# Substitutions in a minibinder against an Asgard Roadblock/LAMTOR2 domain

The target, from a Roadblock/LAMTOR2 domain-containing protein of the Asgard group: MRLERKIAYALAKELKDITQEAKLEALAILTATGDRVAFYAGDKTANSTELSAIGAALVAAARLALERLSYAPINDVMVRGKNGFLILKSIGDFHLVGGTSDIEEFKNAIAVLSNHAPTIADILSYVQIDEDELHM

The starting binder, 76 residues long: SDYEARFRAAMRIVHAVIAAALSVALGGSGIEDVDDDNDRDVVRVVAKDGRALTAKLTRFERSPGHLYLELDITAN

Predicted structure:
């Protein structure tokens, strides 16, 4: 996925704000095929390549599972355990994926992602317009 | 039945999601074995260095567009 620097900067700033407000360890935006569009890690130890790979696998698997149940299209996926959680939220053809080991932040993270989703969608609308663009 | 077939197919995919998550949690040691048991909602992943994680799916909620999984993960 190729991004203009202005759009990439806006996405990174928004992901930073969300990550800090939701107290997430990391947050990524992925395409429908799992390619990383944007990434922010609040903790320096978070690996953007690993998060992107997990998110891509989660997107593909969750989409197929929901299709088998006649619940497509995908809107959100949540995985929770005693030691952390992962949330995926669809925004158009893109997916917002984030998580943390602080299980107590689960409800807050859901609310923060929901509150910021329209802003992310607005920024991504320029990417959706440009994804078919032929660069000269 | 058709519903039962669709549900089984969906559960195989859910178990694959669980296996992928366990594989990542075991890190870069490489994966020696993945064993899932659809009848018990249990997925086990074993790394080449002998570490293993077992996940039991303790809650599975689904509705149009939404999937929610709760896991009980143990190390052995």

The site has two parts. One is a largely nonpolar helical face, running from target I54 past A57, A61 and A65 to R68 and L69. The other is an exposed strand edge, target D76 to G81. The binder lays helix 1 across the first and pairs strand 4 with the second, while strand 3 passes near the loop carrying target Y71.

All structures and binding changes here are computed predictions, not laboratory measurements. Each mutant is made from, and compared with, the working design, meaning the best one so far. Substitutions are always in the binder, and target residues are labelled as such.

## 1. R6->Y + A10->Y

With R6->Y + A10->Y, predicted binding is far weaker, so the starting design stays. R6 lies against target R68 and hydrogen bonds to its backbone, while A10 tucks against target A65 and L69. The mutant cannot be placed reliably, so its contacts are unknown. A tyrosine probably overfills the space at position 10, though the pair does not isolate that effect.

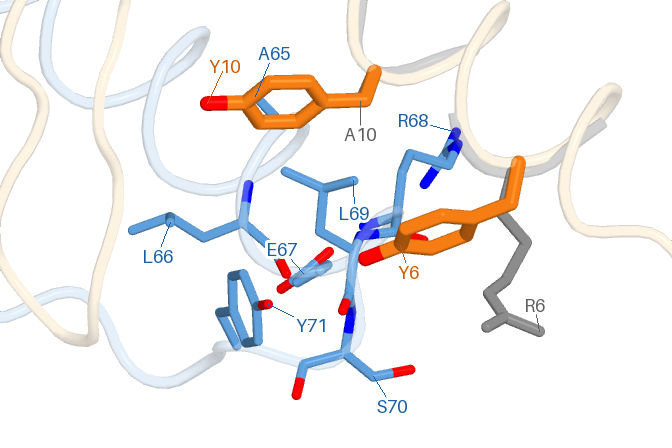
R6->Y + A10->Y laid onto the earlier pose near target A65, R68 and L69, with old side chains gray, new ones orange and target residues blue. Dashes in these pictures mark polar contacts in a single prediction; the text follows the consensus of the predictions, so the two can differ.

## 2. F60->L + Y68->E

The F60->L + Y68->E mutant is predicted to engage the target less strongly, and is dropped. F60 only grazes target L69, whereas Y68 spreads over target M78, R80 and F106. There is no trustworthy model of the new complex, but glutamate seems a poor replacement for a ring covering that partly greasy patch.

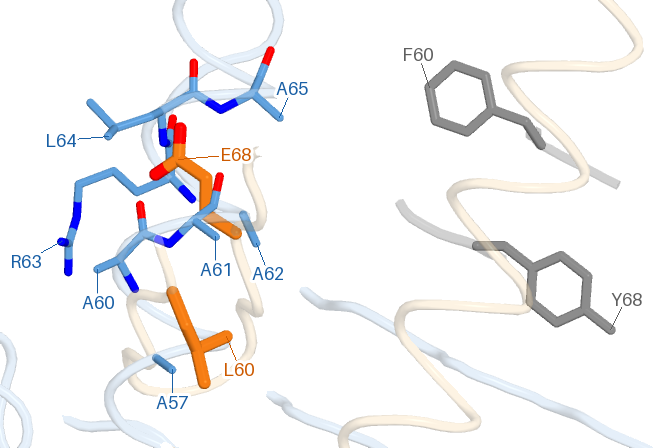
F60->L + Y68->E laid onto the earlier pose, with target A57, A61, L64 and A65.

## 3. F7->R + R62->A

If the binder carries F7->R + R62->A, its affinity is expected to rise, and this becomes the working design. Both old side chains lean on target L69. Now R7 hardly reaches it, binder A62 keeps only the contact with target Y71, and F60 settles against that leucine instead. Relief of crowding is a reasonable reading, but neither substitution can be credited alone.

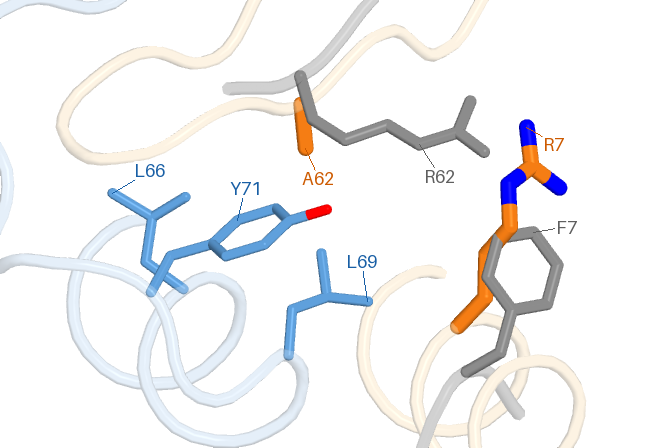
F7->R + R62->A beside target L66, L69 and Y71.

## 4. R6->K + V24->I

The computed affinity of R6->K + V24->I is about the same, and the pair is not kept. K6 gives up target R68, stays against target L69 and hydrogen bonds to target S70. I24 retains valine's contacts with target E50 and I54 and adds target A53. Both substitutions preserve the side chain's character, which may be why little changes.

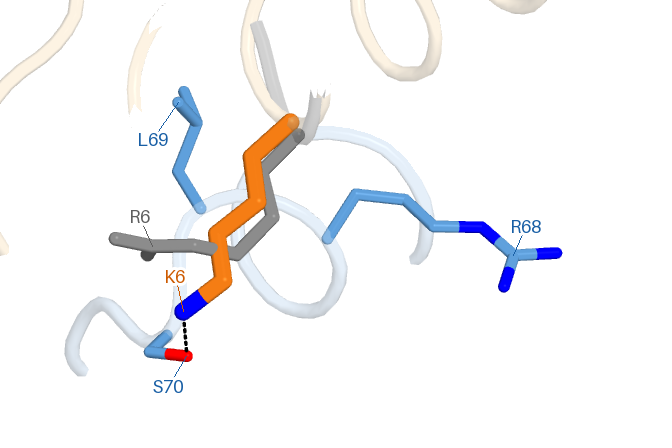
R6->K beside target R68, L69 and S70.

## 5. G65->Y + H66->R

Swapping in G65->Y + H66->R gives a weaker predicted binder, so the working design stands. Y65 rests on target A72 and N75 but loses glycine's backbone hydrogen bond to that alanine. R66 replaces histidine's hydrogen bond to target D76 with a salt bridge. These contacts do not clearly explain the loss; perhaps the loop entering strand 4 needs glycine's backbone freedom.

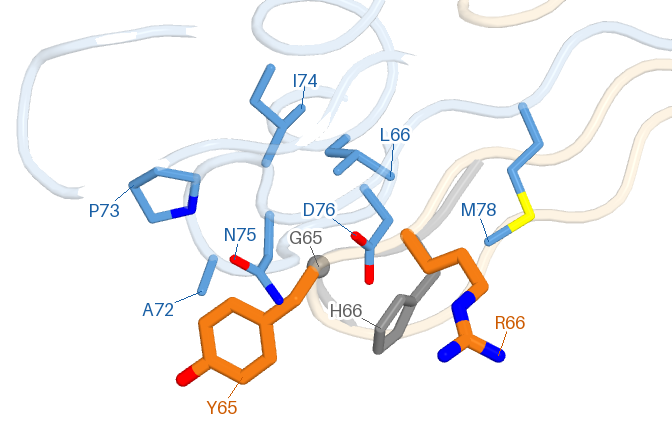
G65->Y + H66->R with target A72, N75 and D76.

## 6. Y68->I + L69->W

With Y68->I + L69->W in place, the binder is modelled as binding worse, and neither is retained. I68 holds target M78 but loses the tyrosine's reach to target R80 and F106. W69 preserves the strand pairing and extends to target L58, and E70 gains a salt bridge to target R80. Lost coverage at 68 or excess bulk at 69 could outweigh those additions.

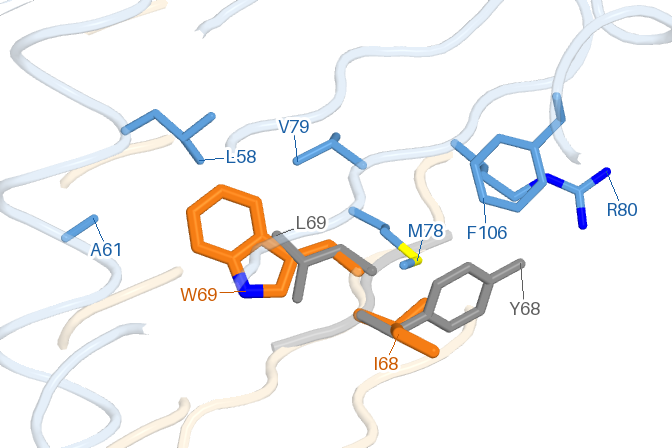
Y68->I + L69->W among target L58, M78, V79, R80 and F106.

## 7. R6->Q + L69->F

For R6->Q + L69->F, predicted binding is essentially unchanged, and the working design stays. Q6 largely withdraws from target R68 and L69, and F60 also leaves that leucine. F69 keeps its backbone bonds and its contact with target V79 while reaching target L58. Position 69 apparently accepts a phenyl ring, although a gain and a loss could be cancelling.

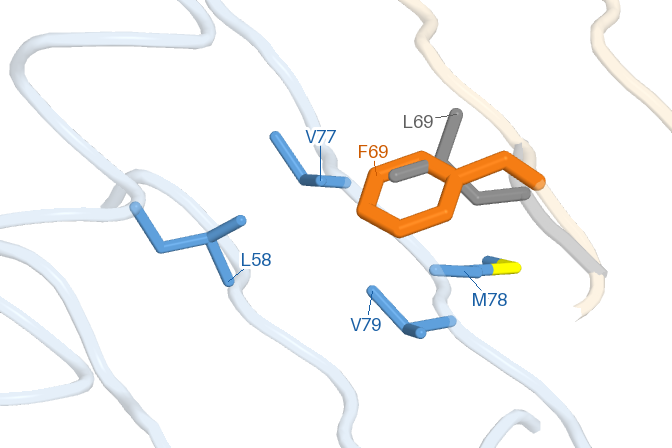
L69->F with target L58, V77, M78 and V79.

## 8. P64->I + Y68->L

The P64->I + Y68->L mutant is computed to engage the target about as strongly as the working design, and is set aside. I64 sits on target Y71 as proline does. L68 loses target F106 but still covers target M78 and R80, and E70 forms a salt bridge to that arginine. This suggests that position 68 need not be aromatic.

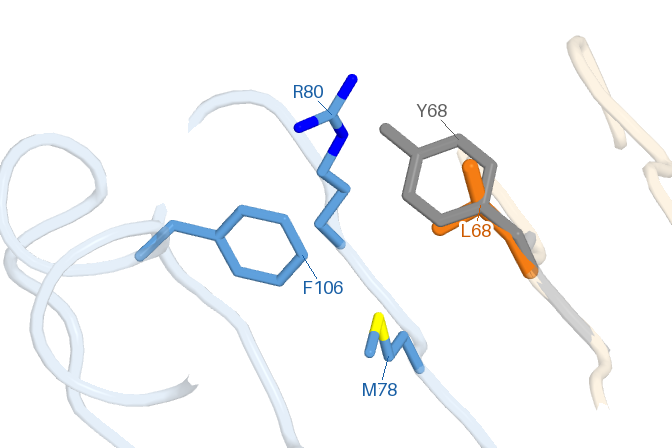
Y68->L beside target M78, R80 and F106.

## 9. R6->L + D72->Q

Should the binder carry R6->L + D72->Q, its affinity is predicted to fall, so the pair is rejected. L6 only brushes target R68 and L69, and neutral Q72 loses aspartate's salt bridge to target K82. Since other mutants tolerate changes at position 6, the lost charge pair is the likelier cause, though leucine may contribute.

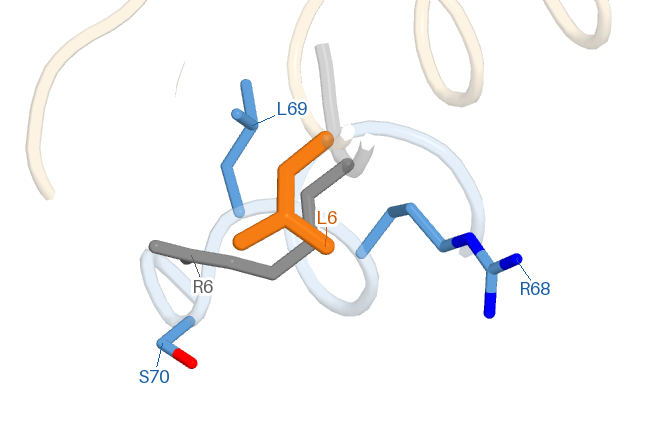
R6->L near target R68, L69 and S70.

## 10. A62->R + L71->G

The modelled affinity of A62->R + L71->G drops sharply, and the mutant is discarded. No dependable placement emerges for it. In the working design, L71 lies against target V79 and pairs its backbone with target R80. Glycine removes that side chain and favors strands poorly, so it may loosen the pairing. Restoring the original arginine at 62 may add to the cost.

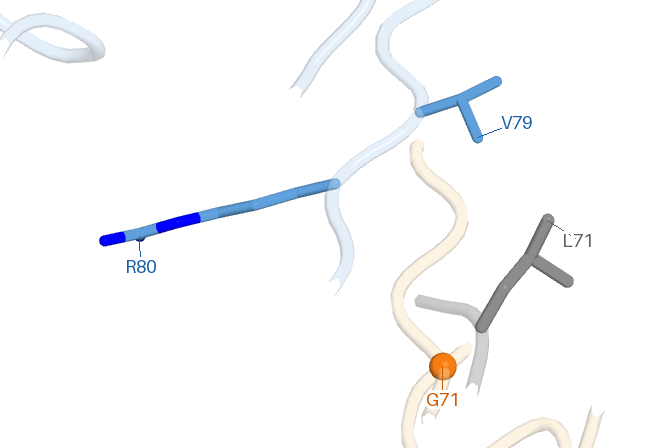
L71->G with target V79 and R80.

## 11. V17->A + A25->L

Introducing V17->A + A25->L makes a far stronger predicted binder, and both are carried forward. V17 presses on target A57 and A61, which A17 only skims. L25 reaches target I54, where alanine has no lasting contact. A21 also meets target I54, and V24 adds target A53. Less bulk at 17 and more at 25 plausibly seat the helix better, but their shares cannot be separated.

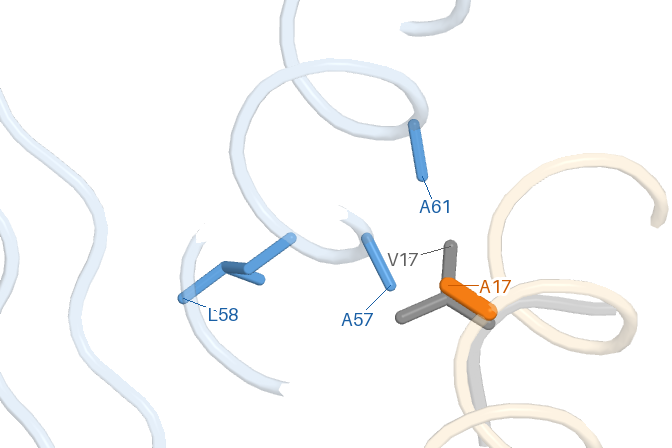
V17->A opposite target A57, L58 and A61.

## 12. R7->I + A9->I

With R7->I + A9->I, the binder is expected to bind worse, and the working design is kept. R7 and A9 scarcely meet the target, whereas I7 contacts target L69 and I9 contacts target R68. A backbone bond from G65 also shifts from target Y71 to A72. The added packing does not account for the decline, though it may nudge the binder out of position.

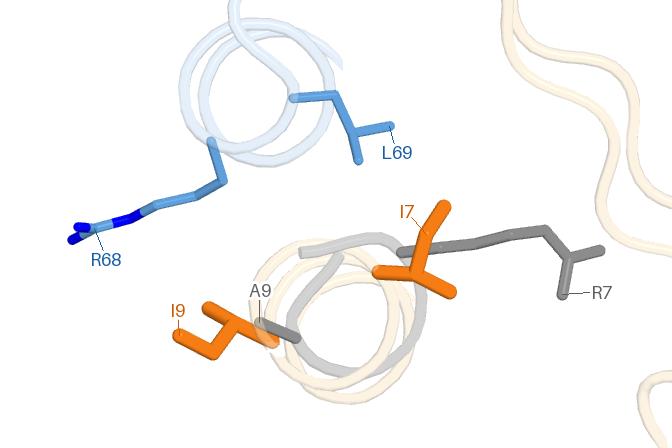
R7->I + A9->I beside target R68 and L69.

## 13. A20->V + D36->I

With A20->V + D36->I, predicted binding improves, and this is the new working design. A20 falls almost short of target A57, while V20 rests against it, as suits a small nonpolar patch. Position 36, in strand 1, makes no persistent target contact before or after. Valine offers the visible explanation, but an effect of isoleucine on the binder's own sheet cannot be excluded.

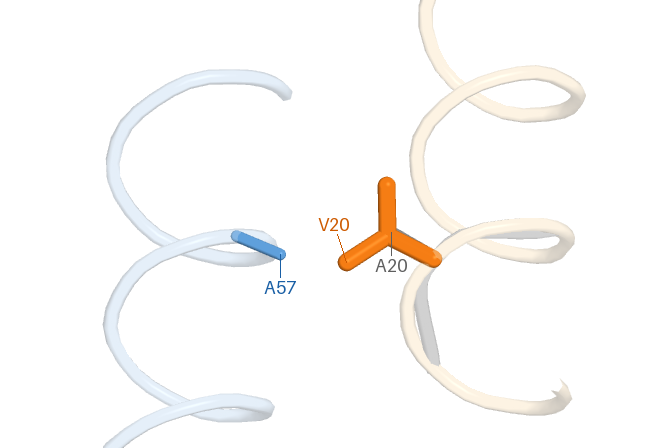
A20->V opposite target A57.

## 14. Y3->R + M11->I

The Y3->R + M11->I mutant is predicted to hold the target about equally well, and is not adopted. R3 abandons the tyrosine's contact with target L69, and R6 loses its hydrogen bond to the backbone of target R68. Position 11 stays out of the interface. Neither lost interaction appears essential.

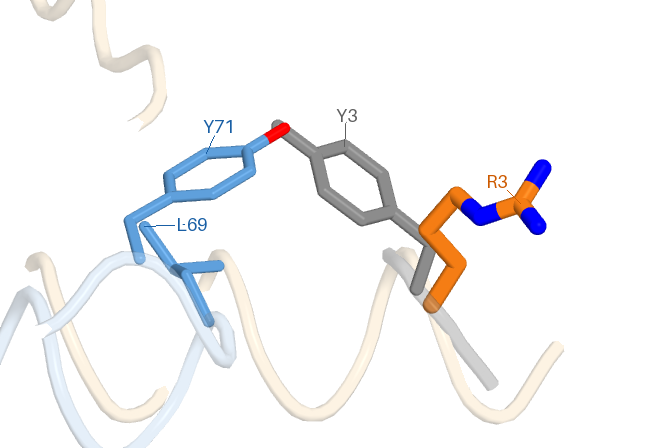
Y3->R near target L69 and Y71.

## 15. Y3->I + I13->Q

If Y3->I + I13->Q goes in, computed affinity falls, so the working design stands. I3 retains little contact with target L69. Q13 still meets target A61 and L64 but trades target R68 for A65. Because the previous mutant gives up Y3 without evident cost, suspicion falls on placing a polar amide against this nonpolar stretch of helix.

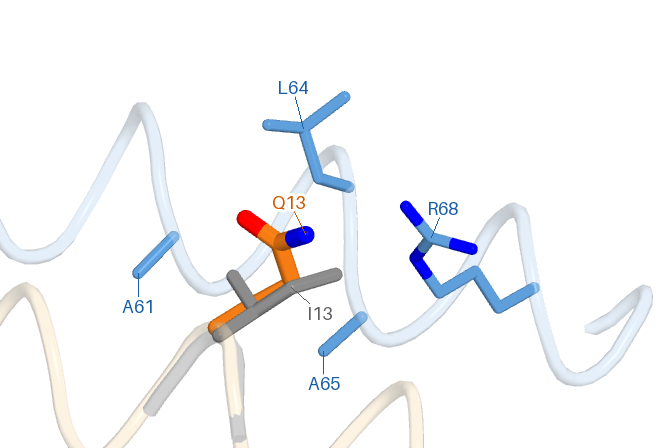
I13->Q with target A61, L64, A65 and R68.

## 16. Y3->F + L69->Y

The predicted affinity of Y3->F + L69->Y decreases, and neither is kept. F3 lies on target L69 as tyrosine does, although F60 loses its contact there. Y69 maintains the strand pairing and touches target V77 as well as V79. With phenylalanine tolerated at 69 in an earlier background, the trouble may be tyrosine's hydroxyl in hydrophobic surroundings.

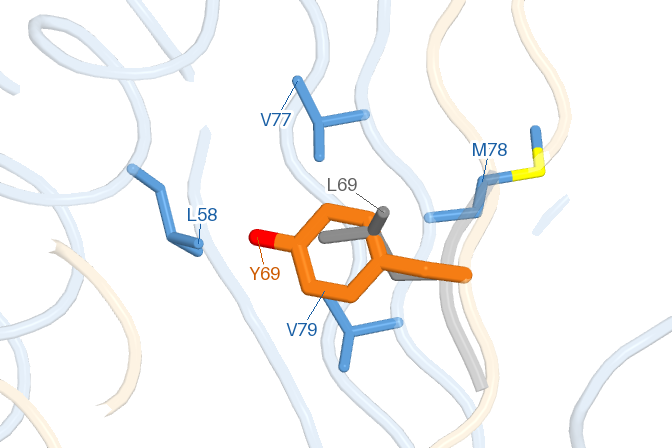
L69->Y among target L58, V77, M78 and V79.

## 17. R7->S + V24->K

Swapping in R7->S + V24->K leaves a far weaker predicted binder, which is dropped. Position 7 remains marginal to target L69 either way. V24 nestles among target E50, A53 and I54, but K24 keeps only the alanine and forms no salt bridge with the glutamate. Replacing compact nonpolar packing with a long, charged side chain is probably the main cost.

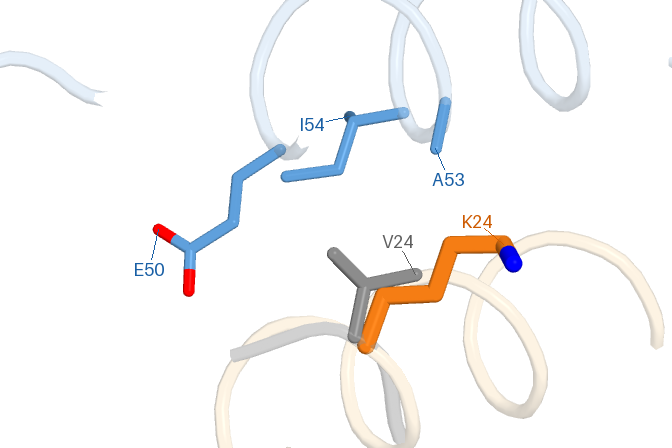
V24->K beside target E50, A53 and I54.

## 18. R6->E + L67->I

With R6->E + L67->I in place, modelled binding is about the same, and the working design is unchanged. E6 exchanges arginine's hydrogen bond to the backbone of target R68 for a salt bridge to its side chain. I67 keeps the strand pairing and the contacts with target A62 and V77, adding target L66. Even charge reversal seems acceptable at position 6.

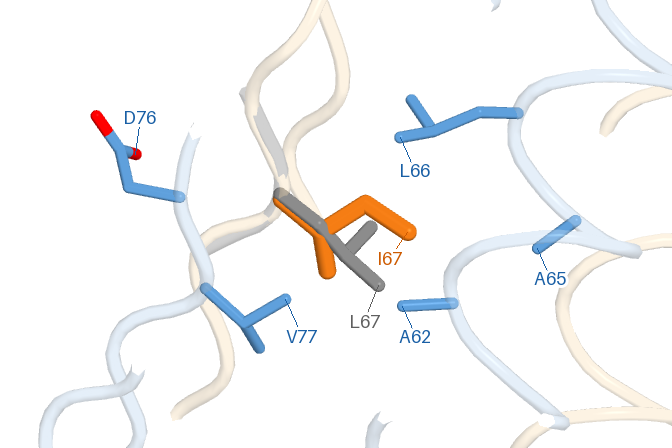
L67->I with target A62, L66, D76 and V77.

## What the target wants

The best design is mutant 13, which carries F7->R + V17->A + A20->V + A25->L + D36->I + R62->A and is predicted to bind far better than the start, with a confidently modelled interface.

Its sequence: SDYEARRRAAMRIVHAAIAVALSVLLGGSGIEDVDIDNDRDVVRVVAKDGRALTAKLTRFEASPGHLYLELDITAN

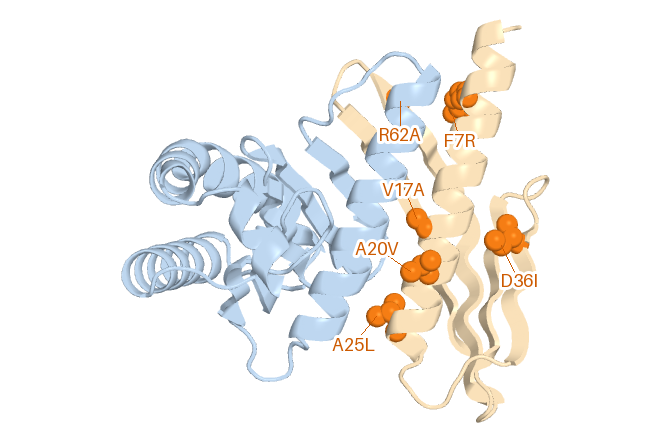
The final complex, with the target pale blue, the binder pale orange and side chains that differ from the start as orange spheres.

Along the strand edge, the predictions favor backbone pairing from binder positions 67, 69 and 71 to target D76, M78 and R80, backed by hydrophobic side chains. Leucine serves at all three, with isoleucine tolerated at 67 and phenylalanine at 69. Tyrosine or leucine at 68 covers target M78 and R80. At the ends, G65, H66 and an aspartate at 72 facing target K82 appear worth keeping.

On the helical face, they favor nonpolar side chains of matched size: alanine at 10 and 17, isoleucine at 13, valine at 20 and 24, and leucine at 25 to reach target I54. Positions 3 and 6 are more permissive, and the preferred arrangement around target L69 has F60 in contact while 7 and 62 stand back.

Since every substitution comes paired, the cautions are inferences. The predictions disfavor bulk at 10, added hydrophobic bulk at 7 and 9, polar or charged groups at 13, 24 and 69, glutamate at 68, and glycine at 71. Extra contacts alone do not ensure better predicted binding.